# Design review: a minibinder against a bacterial Ig-like domain

The target was an Ig-like domain-containing protein from Pseudomonadota, possibly a single domain of it. The site spanned several β-strands and nearby loops, with a mix of nonpolar, polar and acidic side chains.

Target sequence: MTNTVPVADGEIVTTPEDTAIGGELLTNDRDPDGDPLHIAGFTVGGQTYQPGDTARLPGVGALTVNRDGSYRFTPVADWNGTAPVVTYTVSDGNDGGTATALLVITVT

Starting binder, 81 residues: LNLPAIAVALIDAMKASPENGRRFVKKLFRLHPEIKEEFYETFKKEVELNVKSSMMRKRLVRMMDKWIKEYEAEMAAAHHQ

This is the structural model for those sequences.
């Protein structure tokens, strides 16, 4: 078991009403052991999803978080507010080499 | 911002990944410095509501207090222009 876990800052992003937003959750920072990082899963709206799944949040929008760290959120029309907080797991591919971070999306 | 929801999610993240919790909190305050005191009070309230262990509650509040003090020191040091 390695004592070196992935580092992730999380993201806090804002998009205008009716405007989809995408981004990258994995920083350019690497695992200190040099292992590539990936998303192992995400939780939103009380449900846990696999990378690449689309979480559909009634009255809010749709969120996809991919294994490579890319994400896309599409708000429903005419809605503004804070989406349910996303918790995602970053993995370096080793047992015990995971870390948890948050993605907060606000629609204005 | 939905501060209670962020605080609840942060509690779980801090327990699993303390360093990532620290980094997130500092990012939150850099982006929204006006909410710092309200967030701290909200965080303490959510810890009382959601964390049953008295020892864990003390630890979580101590971690947050430390990170707030670190943030304030960083802002004081960086206060130029």
């Amino acid at each position: 078991m390695t004592n070196t876990v992935p580092v992730a800052d999380g993201e806090i992003v804002t998009t205008p009403e009716d405007t989809a937003i995408g981004g990258e959750l994995l920083t350019n920072d690497r695992d200190p052991d040099g292992d590539p990082l990936h998303i192992a899963g995400f939780t939103v709206g009380g449900q846990t999803y696999q990378p690449g799944d689309t979480a559909r949040l009634p009255g809010v929008g749709a969120l996809t978080v991919n294994r490579d760290g890319s994400y896309r959120f599409t708000p429903v029309a005419d809605w503004n507010g804070t989406a349910p907080v996303v918790t995602y797991t970053v993995s370096d591919g080793n047992d015990g080499g995971t870390a948890t971070a948050l993605l907060v999306i606000t629609v204005t | 911002l939905n501060l209670p929801a962020i605080a609840v999610a942060l509690i779980d993240a801090m327990k699993a990944s303390p360093e990532n919790g620290r980094r997130f909190v500092k990012k939150l305050f850099r982006l929204h410095p006006e909410i710092k005191e309200e967030f701290y009070e909200t965080f303490k309230k959510e810890v009382e509501l959601n964390v049953k262990s008295s020892m864990m509650r003390k630890r979580l509040v101590r971690m947050m207090d430390k990170w707030i003090k670190e943030y304030e020191a960083e802002m004081a040091a960086a206060h130029h222009q």

Every structure and outcome here was computed, and none was measured.

In the starting model, binder helices 1 and 2 lay against target I12, V85, L102 and V104. Binder S17 and N20 hydrogen-bonded to the target backbone, while binder R23 and K27 paired with target D9 and E11. Each mutant was built on and compared with the running best, initially this design.

## I to T at position 6, A to T at position 9, L to P at position 28

These mutations were predicted to destabilize the complex severely. Binder I6 had rested on target V104, A9 on target V85 and L102, and L28 on target I12, but the mutant could not be placed reliably. Proline may have disrupted helix 2 while the threonines made helix 1 more polar, though their effects were not separated.

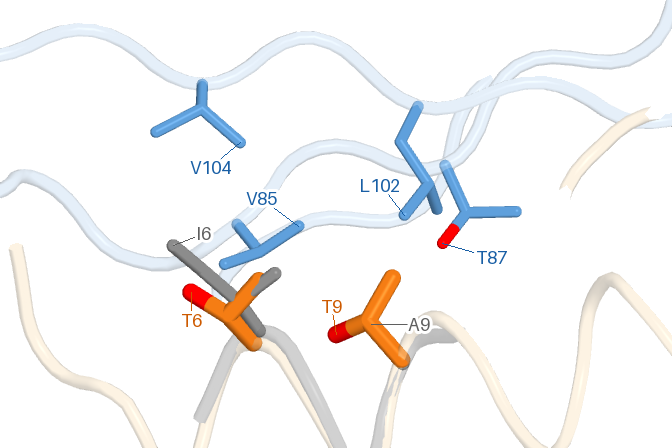
A to T at position 9 and I to T at position 6, overlaid on the earlier pose, with old side chains gray, new ones orange, and target V85, T87, L102 and V104 blue. Here and below, any dashes link polar atoms that lie close in one sampled model; only those that persist from model to model count as bonds in the text.

## L to I at position 28

Isoleucine here was expected to reduce affinity sharply. Both side chains reached from helix 2 to target I12. Elsewhere, binder F24 gained contact with target G10, and binder S17 lost its hydrogen bond to the target T100 backbone. The contacts did not clearly explain so large a loss; a β-branched residue may fit this helical position poorly.

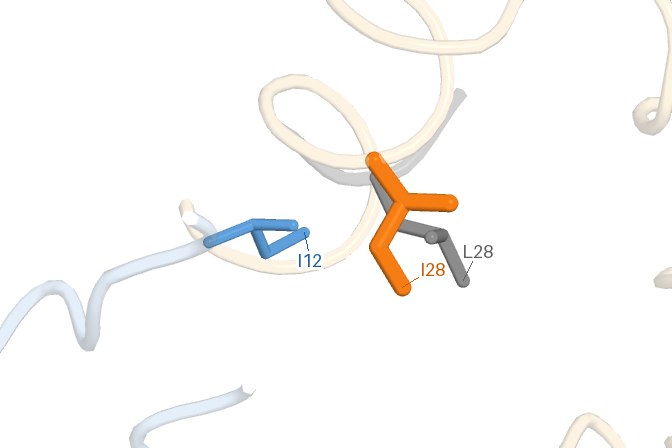
L to I at position 28, beside target I12.

## A to L at position 13

Leucine here was predicted to stabilize the complex, and the mutant became the running best. The small alanine in helix 1 had scarcely reached target T100 and L102, whereas leucine settled against both. Filling that gap probably buried more nonpolar surface. The gain came even though binder S17 again lost its hydrogen bond.

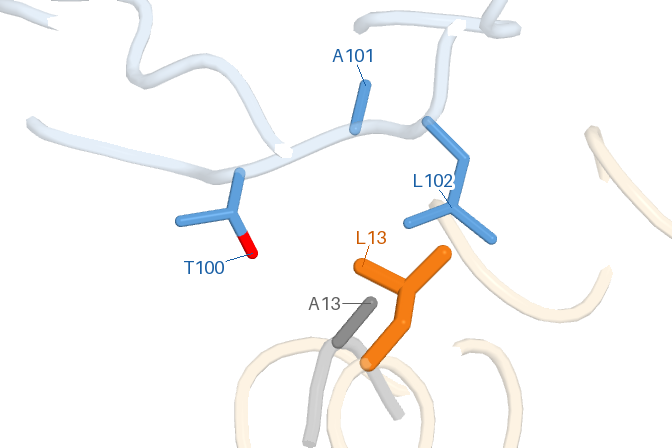
A to L at position 13, with target T100, A101 and L102.

## N to S at position 20

This mutation left expected affinity essentially unchanged and was not kept. In helix 2, serine preserved asparagine's hydrogen bonds to the backbone of target A8 and T100 but gave up the packing against A8. Binder S17 regained its hydrogen bond and binder E19 met target V7, perhaps compensating.

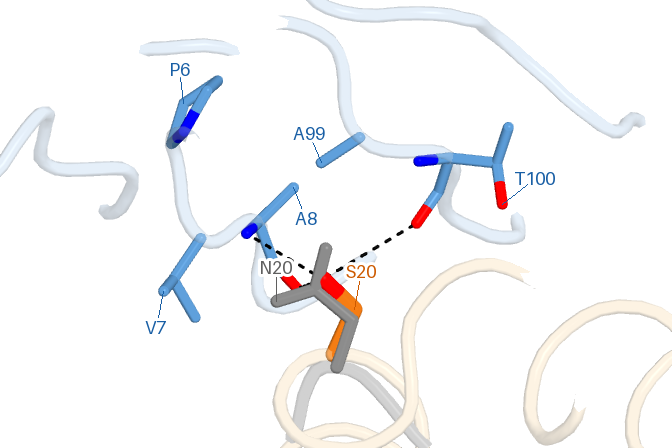
N to S at position 20, near target V7, A8 and T100.

## L to I at position 31

Predicted stability held steady with isoleucine, so leucine stayed. Either residue lay against target I12, suggesting that the end of helix 2 was less particular about shape than position 28.

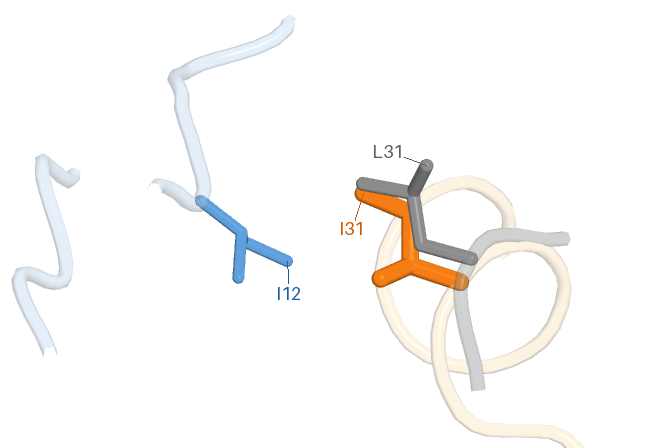
L to I at position 31, next to target I12.

## Y to F at position 71

Removing the tyrosine hydroxyl was expected to make little difference to affinity, and the running best stood. Neither ring at this helix 4 position made lasting contact with the target.

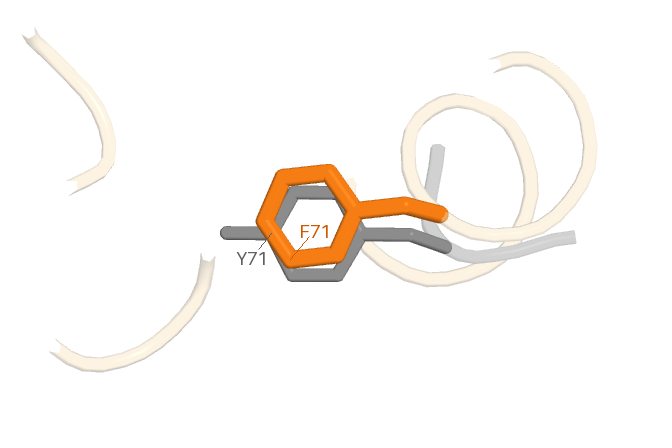
Y to F at position 71, with no target residue near enough to draw.

## R to V at position 23

Valine was predicted to destabilize the complex and was discarded. From helix 2, arginine had lain along target V7 and D9 and formed a salt bridge with D9. The short, neutral valine still touched D9, so the cost probably came from losing the charge pair and the reach to V7.

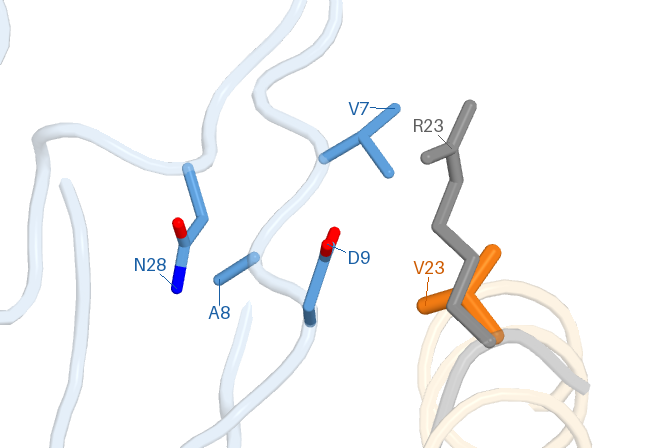
R to V at position 23, with target V7, A8, D9 and N28.

## H to Y at position 32

No real shift in affinity was expected from this mutation, which was set aside. Histidine, in the loop after helix 2, had only grazed target I12. Tyrosine brushed target T14 as well but engaged neither firmly.

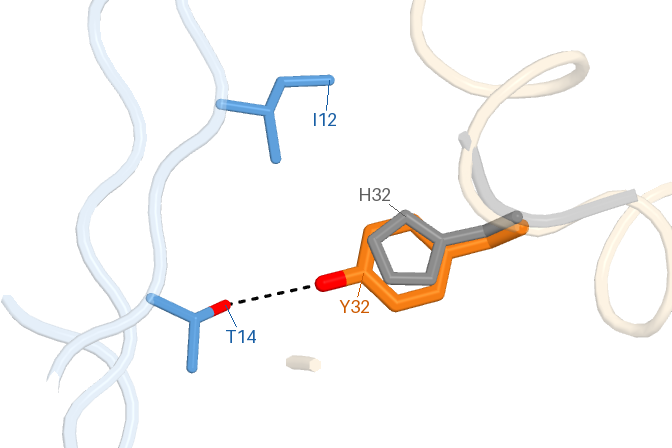
H to Y at position 32, near target I12 and T14.

## I to L at position 6, K to E at position 27, L to F at position 31

This combination was expected to reduce affinity greatly, and it yielded no trustworthy binding geometry. Binder K27 had formed a salt bridge with target E11 and a hydrogen bond to the target G10 backbone. Glutamate would plausibly be repelled there, although reshaping binder I6 and L31, which had covered target V104 and I12, could also have contributed.

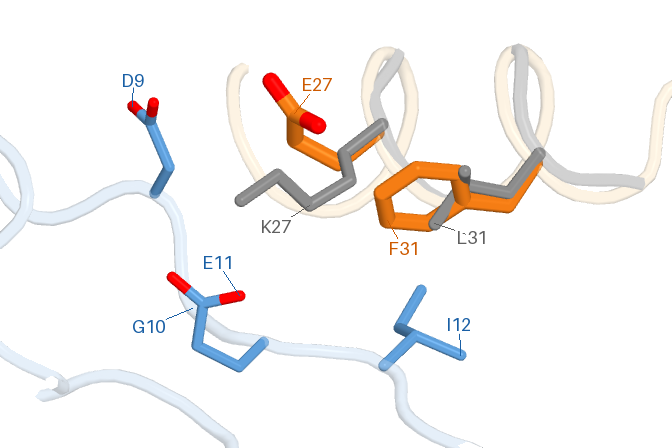
K to E at position 27 and L to F at position 31, overlaid on the earlier pose beside target D9, G10, E11 and I12.

## L to E at position 1, A to R at position 9, L to M at position 13

Together, these mutations were predicted to destabilize the complex. The binder's N-terminus lost its faint contact with target T82 and T106. Arginine kept alanine's partners, target V85 and L102, while methionine held target L102 but traded T100 for A101. A charge beside nonpolar residues or the shifted packing might have been responsible.

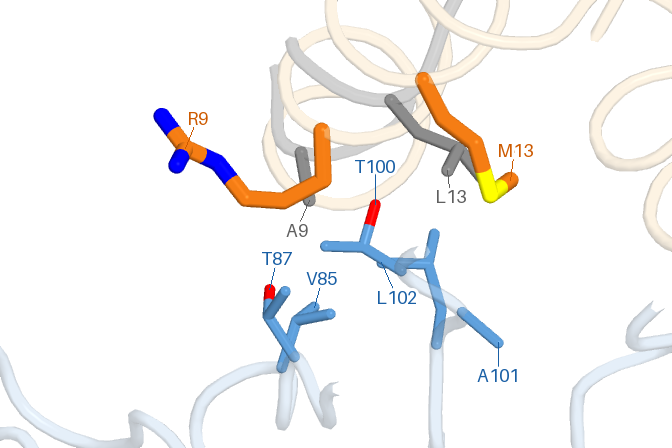
L to M at position 13 and A to R at position 9, with target V85, T100, A101 and L102.

## L to K at position 1, L to H at position 13, N to H at position 20

A large drop in affinity was expected for this mutant, whose position on the target was uncertain. Binder L1 had been peripheral, but L13 had covered target T100 and L102, and N20 had bonded to the target backbone. Rigid, polar histidine rings may have suited neither role, though no mutation was tested alone.

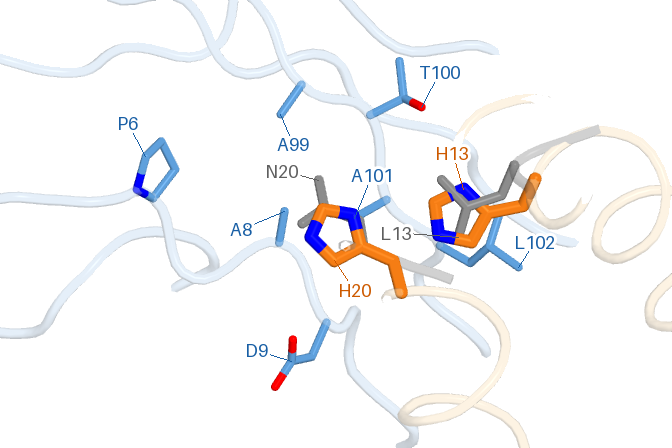
N to H at position 20 and L to H at position 13, near target A8, T100 and L102.

## N to D at position 2, L to D at position 13, L to K at position 31

This mutant was predicted to destabilize the complex. Binder D13 hydrogen-bonded to target T100 and the A101 backbone in place of leucine's packing. Binder K31 stayed against target I12 and bonded to its backbone, while binder D2 touched target T82 without the earlier hydrogen bond. Binder L10 also met target L102, and binder S17 recovered its bond. The new contacts may not have repaid the cost of drawing charged groups out of water.

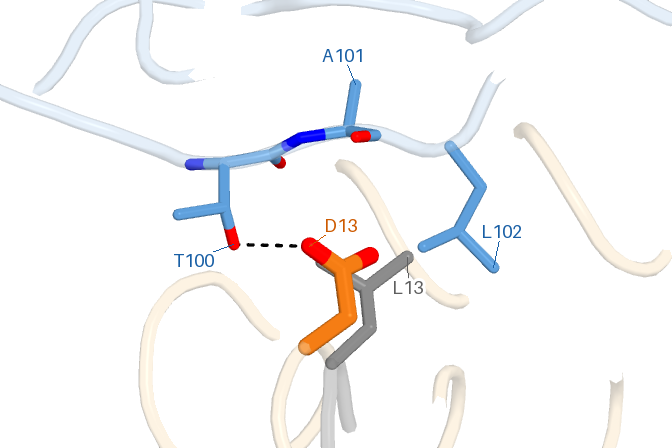
L to D at position 13, with target T100, A101 and L102.

## N to T at position 2

Expected affinity was about the same with threonine, which was not adopted. This loop residue still leaned on target T82 but lost its backbone hydrogen bond, suggesting that the bond mattered little.

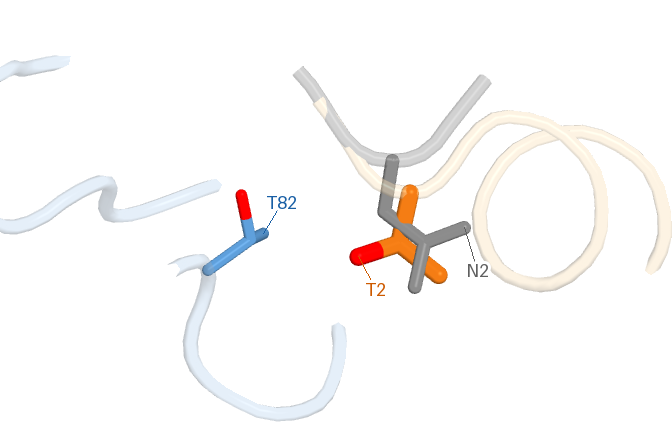
N to T at position 2, beside target T82.

## L to P at position 1, H to Y at position 32, K to R at position 44

These mutations were expected to enhance affinity, and all three entered the running best. Binder P1 only skimmed target T82, Y32 only skimmed target I12 and T14, and position 44 in helix 3 still had no consistent target contact. Binder S17 regained its bond to the target T100 backbone, but that had also happened in mutants that did not improve. The contacts left the gain unexplained, and tyrosine alone had been neutral.

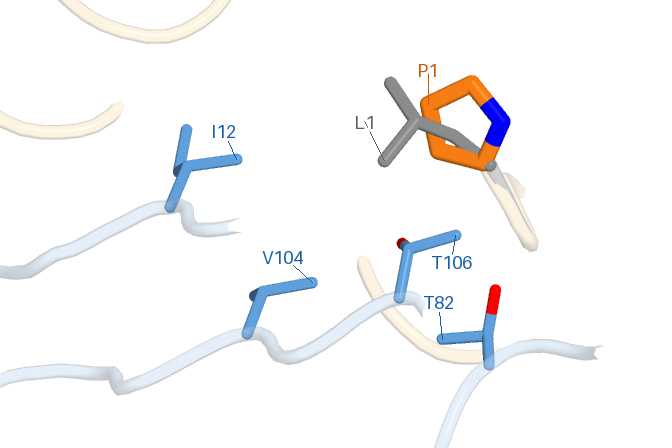
L to P at position 1, with target I12, T82, V104 and T106.

## L to E at position 10, K to M at position 15, S to Q at position 17

The prediction was that this set would destabilize the complex. In helix 1, position 10 remained marginal to target L102, and position 15 still had no regular partner. Glutamine kept serine's bond to the target T100 backbone and added contact with target A99, so no lost interaction accounted for the result.

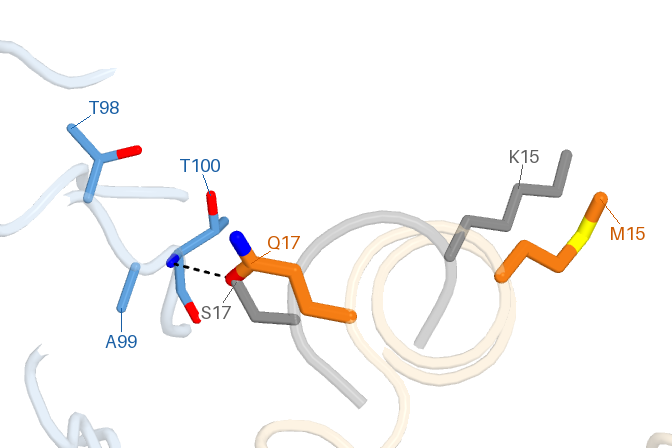
S to Q at position 17 and K to M at position 15, near target T98, A99 and T100.

## S to Q at position 17

On its own, glutamine was also expected to reduce affinity. It bonded to the backbone of target T98 as well as T100 and rested on target A99, so the contacts again offered no explanation. The turn between helices 1 and 2 may favor a small residue, which could partly account for the preceding result.

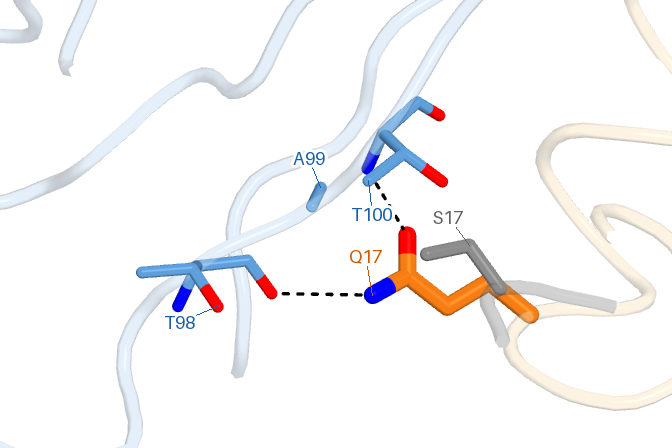
S to Q at position 17, with target T98, A99 and T100.

## P to N at position 1, A to P at position 9, A to V at position 16

This combination was predicted to destabilize the complex and was dropped. Binder P9 kept contact with target V85 but lost L102, while positions 1 and 16 stayed peripheral. Binder N2 left target T82 and binder S17 lost its hydrogen bond, although binder Y32 gained one to target T14. Proline may have distorted helix 1, but its effect was not isolated.

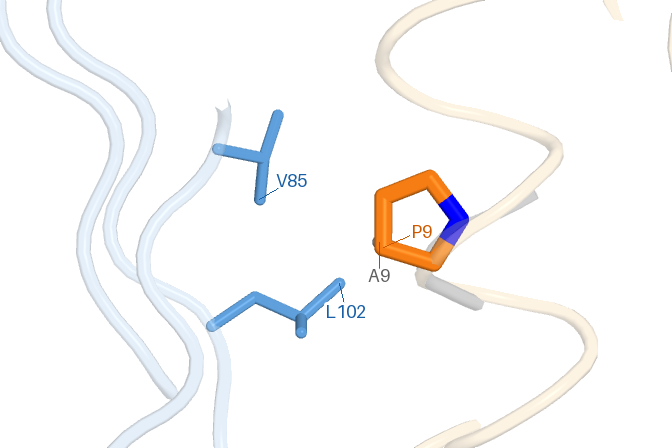
A to P at position 9, beside target V85 and L102.

## The resulting design

The overall best carried L to P at position 1, A to L at position 13, H to Y at position 32 and K to R at position 44. Together these were predicted to stabilize the complex greatly relative to the start, with a confidently modelled interface.

Final sequence: PNLPAIAVALIDLMKASPENGRRFVKKLFRLYPEIKEEFYETFRKEVELNVKSSMMRKRLVRMMDKWIKEYEAEMAAAHHQ

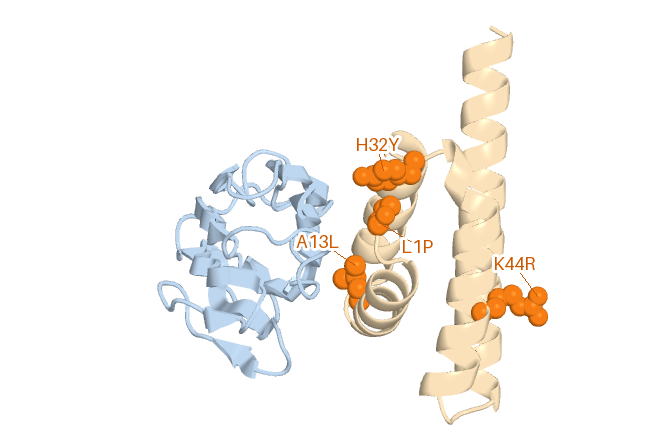
The final complex, with the target pale blue, the binder pale orange and side chains that differ from the start as orange spheres.

## What the predictions favored

The predictions favored a nonpolar binder face over target I12, V85, L102 and V104. Helix 1 supplied I6, A9 and L13, with leucine at 13 the only gain traced to a single mutation. Helix 2 supplied F24, which was never varied, L28, where even isoleucine was costly, and L31, where it was tolerated.

Around that face, they favored positive residues at binder positions 23 and 27, opposite target D9 and E11, with direct evidence for arginine at 23. Compact polar residues suited the exposed target backbone: serine at binder position 17, and asparagine or serine at 20.

Glutamine at 17 and valine at 23 were disfavored individually. Prolines within the interface helices, charged or polar replacements at 9 and 13, and glutamate at 27 appeared only in disfavored combinations, so the case for avoiding them was less direct. Extra hydrogen bonds alone were a poor guide to predicted affinity.